Shaping a nanobody against a SnoaL-like protein

This site on a SnoaL-like domain-containing protein poses a mixed chemical problem. Its strands and helices present greasy side chains close to charged ones, and covering the former risks stripping water from the latter. All structures and binding outcomes here are computed, not measured.

Target: MSAKEIIKKFYDTDLAKDDSVIDMFHEDCVLHWNSSQGFTSLDKNGINHKLQEVREAFTSFNYKLSHLLQDENTVTARHTVYVTTIENPEQEEPLAHFISIWEVKDGKIYKGYEISQLLDDSTDNMTSFSEIKI

Starting nanobody: QVQLVETGGGLVQPGGSLRLSCTASGRINGFYTLNWVRQAPGKGLEWLSGIDLDFGVTYYVDSVKGRFTISRDNAKNTLYLQMNSLQPDDTAVYFCARGRSFSPGRNLDYWGQGTQVTVSS

Numbering is sequential along each chain, not an antibody scheme. Target residues are labelled as such; the rest belong to the nanobody, whose binding loops are CDR1 to CDR3. Each design is compared with the current lead, initially the starting nanobody.

Q: S103 in CDR3 has no steady partner. Does S103->R leave less predicted affinity?

A: No, it holds more and becomes the current lead. Arginine hydrogen-bonds to the backbone of target P94 and L119, probably reaching where serine cannot. F102 also gains contact with target V83.

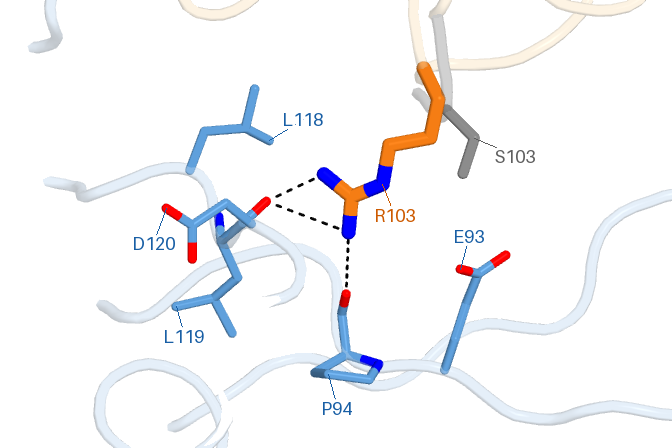
S103->R near target P94 and L119, with the old side chain gray, the new orange and target residues blue. The close-ups each come from a single predicted structure, whose polar contacts are dashed; the text goes by what most predictions agree on, which may be fewer bonds.

Q: F31 in CDR1 rests against target K50, E53, V54, A57 and F58. After F31->L, does predicted binding go down?

A: Yes, sharply, and no reliable pose emerges. Leucine is greasy too, but likely cannot cover this helical patch as the ring does.

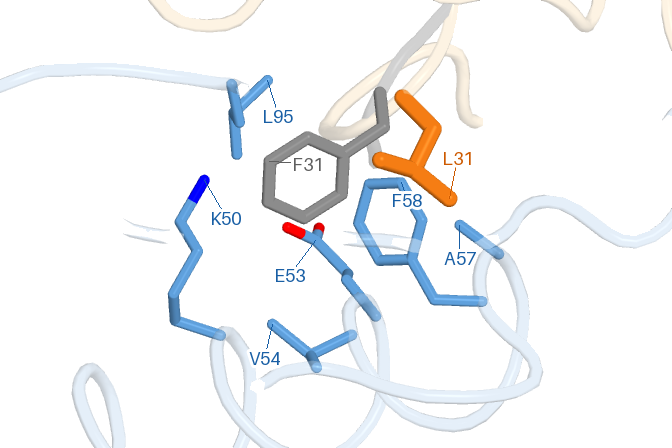
F31->L overlaid on the earlier pose, near target V54 and F58.

Q: R27 forms a salt bridge with target E56, F102 nestles among target F58, V83, T85, E93 and L95, and R106 grazes target E93. Gain, loss or no change from R27->Y, F102->Y and R106->E?

A: A predicted loss. The pose shifts, Y27 touches target E56 without the charge pairing, and Y102 keeps only target L95. No single mutation can be blamed.

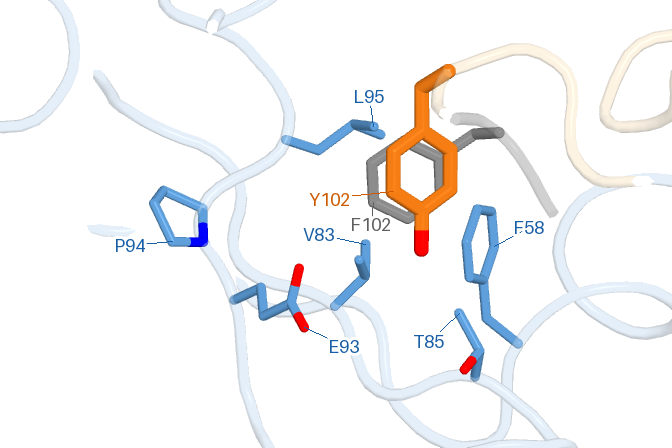
F102->Y near target F58, V83 and L95.

Q: In CDR2, D54 pairs with target K50, and F55 fills a pocket of target W33, L95, A96, F98, S116 and L118. In CDR3, R100 pairs with target E87. Which direction does predicted binding move with D54->K, F55->V and R100->M?

A: Steeply downward, with no dependable pose. Removing the salt bridges and shrinking the pocket's occupant could both contribute.

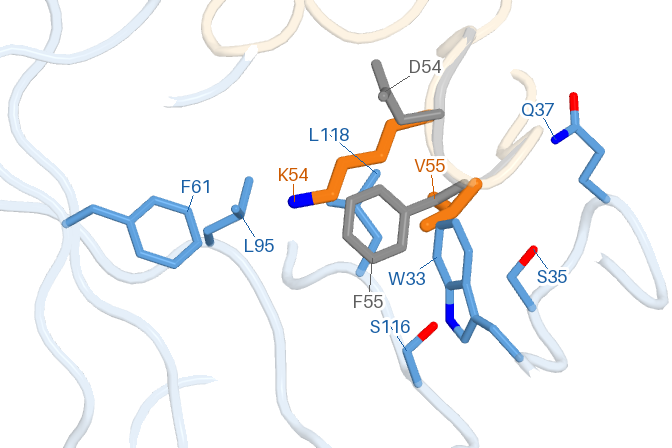
F55->V and D54->K overlaid on the earlier pose, near target W33 and L118.

Q: L53 brushes target Q37, beside the D54 salt bridge and the pocketed F55. Will L53->Q, D54->I and F55->Y let the binder engage more strongly?

A: No, far less strongly in the prediction, and its placement is uncertain. Losing the charge pair or burying tyrosine's hydroxyl may be responsible.

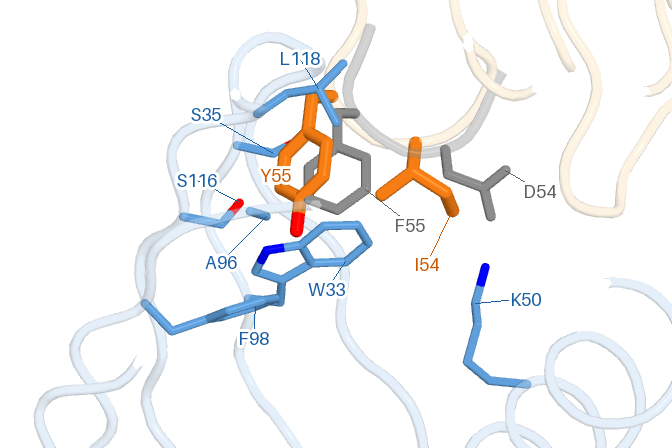
F55->Y and D54->I overlaid on the earlier pose, near target K50 and F98.

Q: T33 has no stable contact, F102 occupies the patch around target V83, and N107 leans on target E87. Does the T33->S, F102->Y, N107->G variant retain less predicted affinity?

A: Yes, much less. Y102 hydrogen-bonds to target E93 and reaches target L118 but leaves target V83 and T85, while S33 and G107 hold nothing. The hydroxyl may displace the ring, and glycine may loosen the loop.

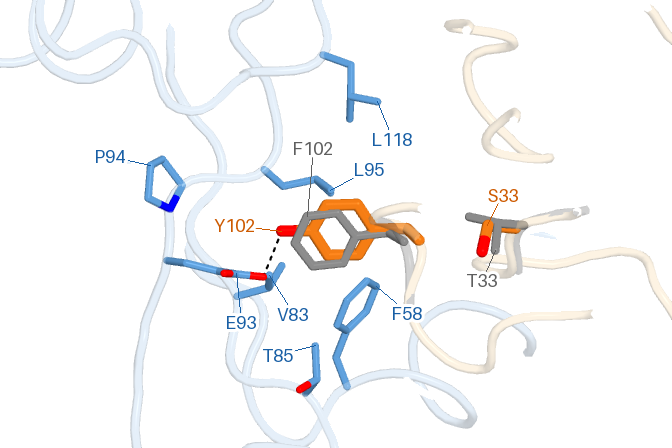
F102->Y and T33->S, with target F58, E93 and L95.

Q: R27 in CDR1 pairs with target E56. After R27->N, does predicted binding drop?

A: Yes, it drops. Short, neutral asparagine finds no partner, suggesting that arginine's reach and charge matter. F31 also loses target K50, and framework R72 loses target Q37.

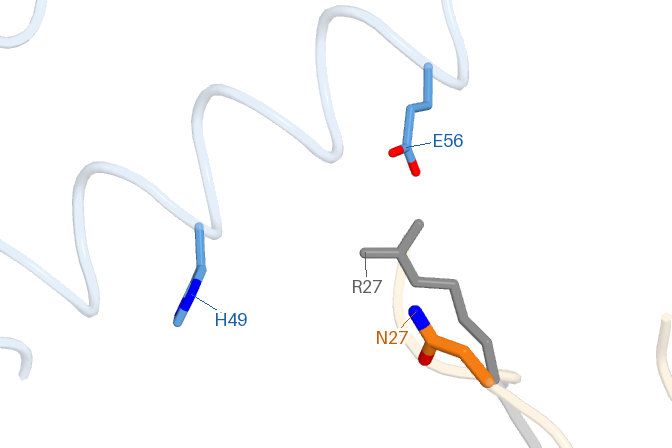
R27->N near target H49 and E56.

Q: D54 pairs with target K50 but sits near the like charge of target E53. Gain, loss or no change from D54->E?

A: A predicted gain, making this the current lead. Glutamate keeps both charged neighbours, packs against target W33 and K50, and adds a backbone hydrogen bond with target Q37. Its extra length probably helps, though contacts elsewhere change too.

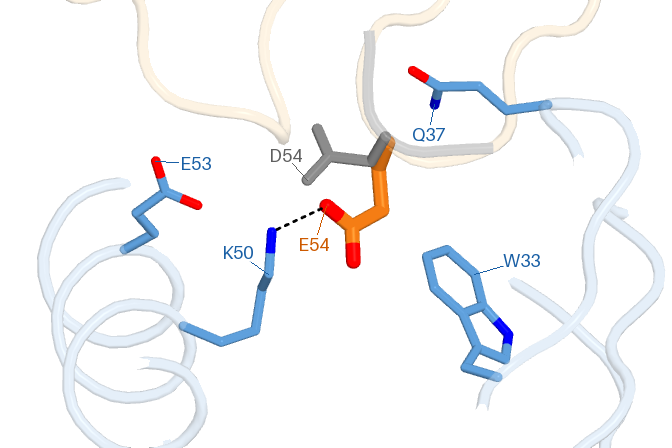
D54->E near target W33, Q37 and K50.

Q: S101 in CDR3 makes no lasting contact. Which way does predicted binding move with S101->H?

A: Downward. Histidine hydrogen-bonds to target E93 and R103 pairs with target D121, but CDR1 loses hydrogen bonds to target H49 and E53. One loop's gains may come at another's expense.

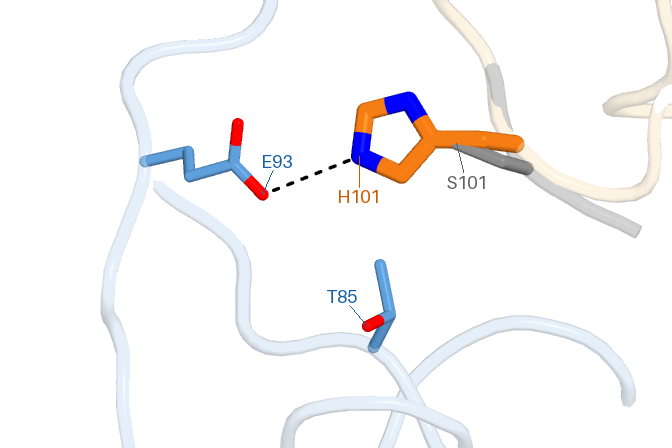
S101->H near target T85 and E93.

Q: D52 touches target L118, E54 pairs with target K50, and F55 fills the pocket. Will D52->I, E54->W and F55->D let the binder engage more strongly?

A: Yes, predicted binding strengthens, and all three enter the current lead. I52 stays against target L118, W54 takes over target W33, A96, F98 and L118, and D55 hydrogen-bonds with target S36 and Q37. The neighbours seem to trade jobs, with tryptophan filling the pocket and aspartate holding the polar loop.

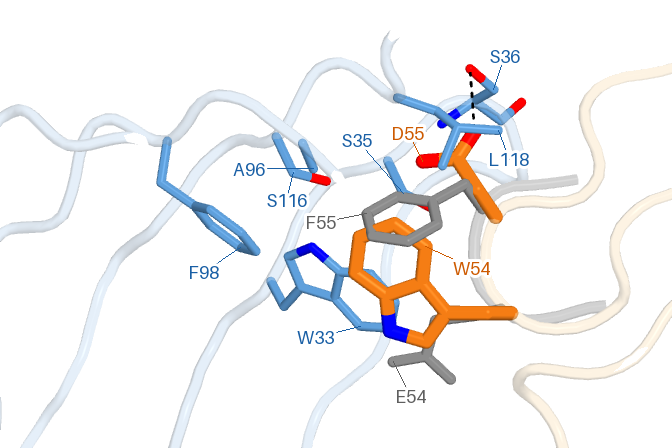
F55->D and E54->W near target W33, S36 and F98.

Q: R27 now pairs with target E53 and E56, D55 holds target S36 and Q37, and R100 pairs with target E87. Does the R27->G, D55->P, R100->I variant retain less predicted affinity?

A: Yes, far less, without a trustworthy pose. The replacements cannot form salt bridges, and proline restricts the backbone and lacks its amide hydrogen. Any of these could matter.

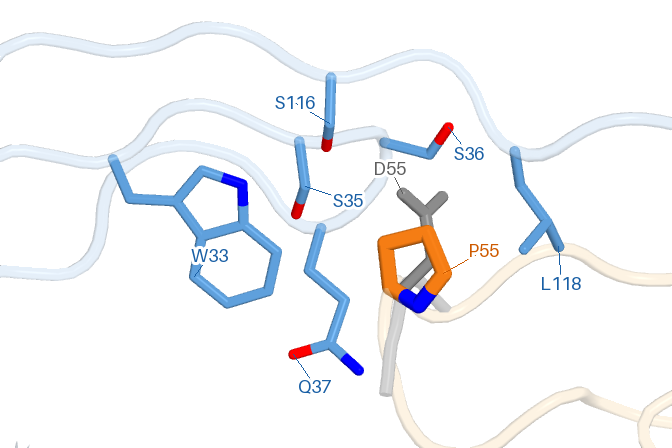
D55->P overlaid on the earlier pose, near target S36 and Q37.

Q: D55 grips target S36 and Q37, R103 bonds with target E93, P94 and L119, and N107 touches target E87. After D55->N, R103->K and N107->H, does predicted binding fall?

A: Yes, a long way. H107 keeps target E87 and K103 keeps the salt bridge to target E93, but lysine misses arginine's bonds to the target backbone, and N55 loses target Q37. These conservative swaps probably sacrifice precise hydrogen bonding.

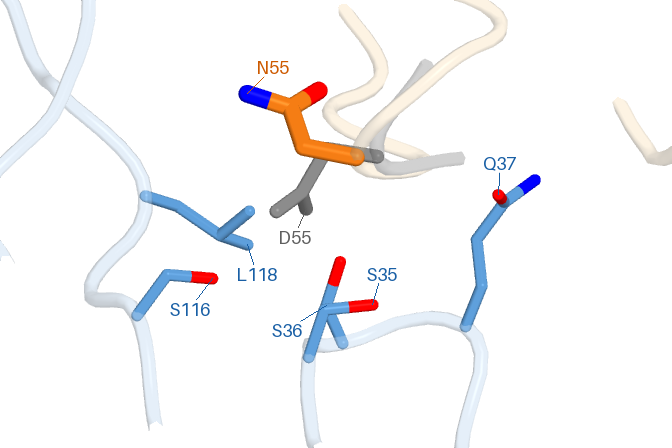
D55->N near target S36 and Q37.

Q: W54 lies against target W33, A96, F98 and L118. Gain, loss or no change from W54->E?

A: A predicted loss. Glutamate touches target W33 and pairs with target K50 but leaves the rest of the pocket. It likely worked earlier because F55 supplied the ring.

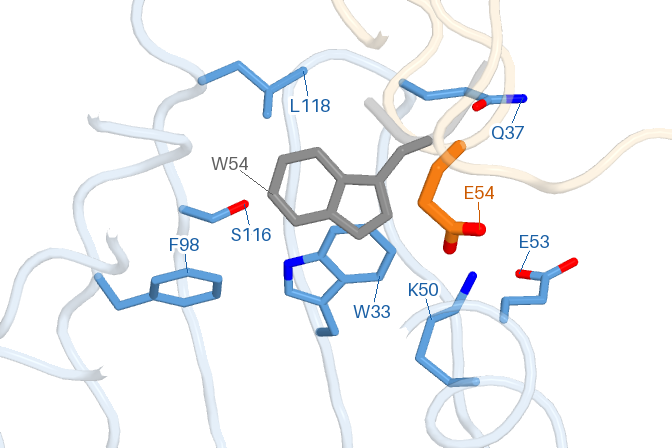
W54->E near target W33, K50 and F98.

Q: D55 hydrogen-bonds with target S36 and Q37. Which direction does predicted binding move with D55->F?

A: It stays roughly flat, so the current lead keeps D55. F55 gives up target S36 and reclaims the pocket, while W54 shifts toward target L42 and K50. The pocket apparently needs only one ring.

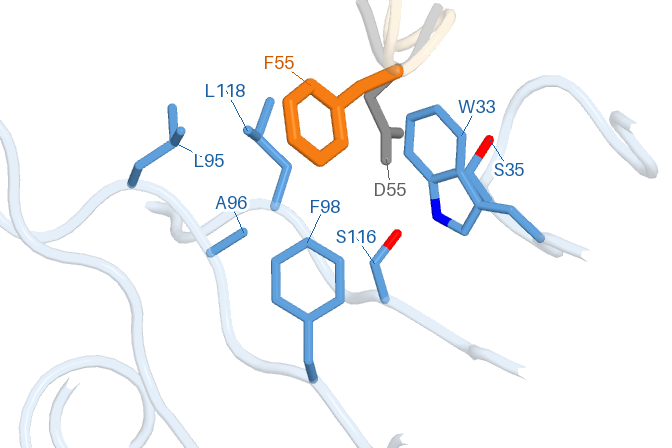
D55->F near target W33, A96 and F98.

Q: F102 contacts target F58, V83, T85, E93 and L95. Will F102->L let the binder engage more strongly?

A: No, about as strongly by prediction, and F102 stays. Leucine keeps all those partners except target L95, suggesting that nonpolar bulk matters more than aromaticity here.

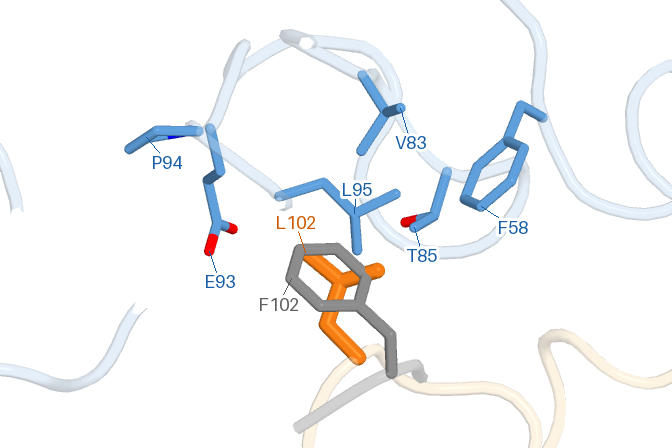
F102->L near target F58, V83 and T85.

Q: With F102 on that same largely greasy patch, does F102->R leave less predicted affinity?

A: Yes, less. Arginine forms a salt bridge with target E93, which apparently cannot repay the lost packing.

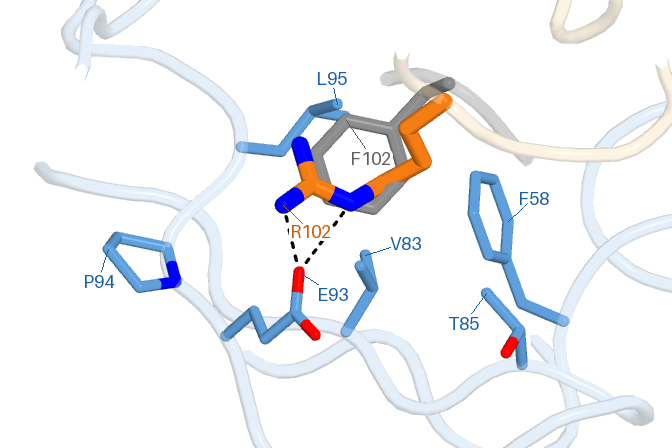
F102->R near target V83, E93 and L95.

Q: R106 only skims target E93. After R106->N, does predicted binding go down?

A: No, it stays about level, and R106 is kept. Asparagine makes no steady contact, but there is probably little to lose.

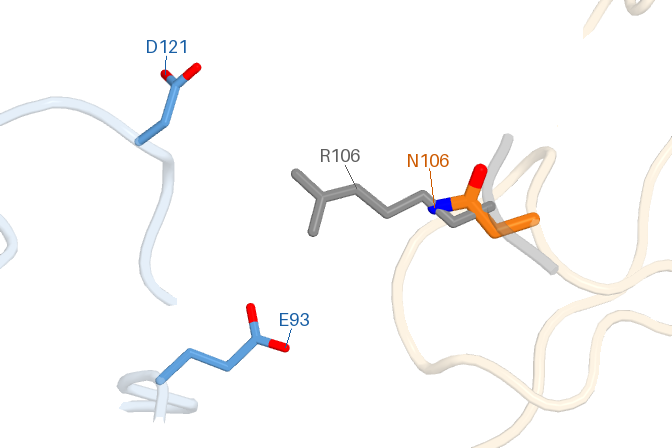
R106->N near target E93 and D121.

Q: N29 in CDR1 hydrogen-bonds to target E56 and the backbone of target E53. Gain, loss or no change from N29->D?

A: A large predicted loss, with no settled pose. Aspartate has a similar shape but lacks the amide's hydrogen-bond donor, and the acidic helix likely repels it.

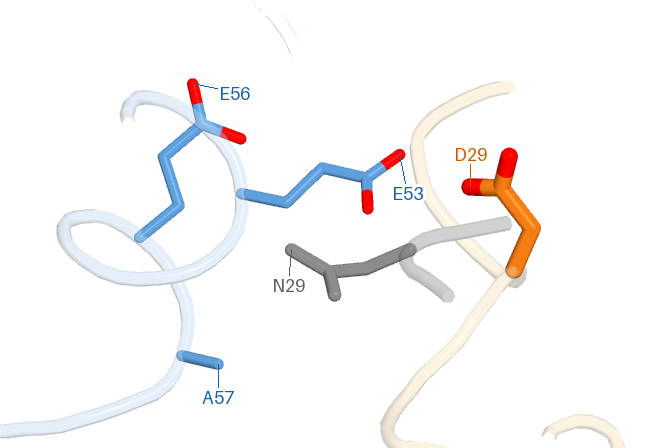
N29->D near target E53, E56 and A57.

The best design carries D52->I, D54->W, F55->D and S103->R, and is predicted to bind far better than the start, with a confidently modelled interface.

Final nanobody: QVQLVETGGGLVQPGGSLRLSCTASGRINGFYTLNWVRQAPGKGLEWLSGIILWDGVTYYVDSVKGRFTISRDNAKNTLYLQMNSLQPDDTAVYFCARGRSFRPGRNLDYWGQGTQVTVSS

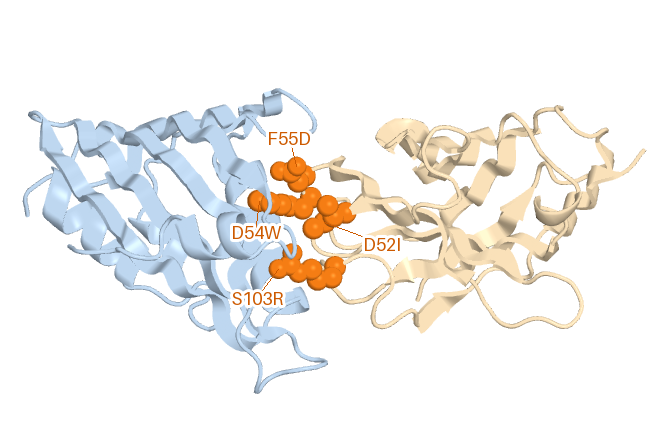
The final complex, with the target pale blue, the binder pale orange and side chains that differ from the start as orange spheres.

The predictions favor three nonpolar anchors. F31 covers target V54 and F58, where leucine is a poor substitute. W54 or F55 fills the pocket around target W33 and F98, with no evident benefit from having both. Position 102 accepts phenylalanine or leucine, while arginine fares worse, as do the combined designs containing tyrosine there.

Around those anchors, they favor well-matched polar groups: R27 and N29 facing the acidic helix, D55 against target S36 and Q37 when W54 fills the pocket, and R103 reaching the target backbone. R100 pairs with target E87, though its contribution is never isolated. They argue against an acid at 29, histidine at 101, and leaving the pocket without a ring, even in exchange for a salt bridge.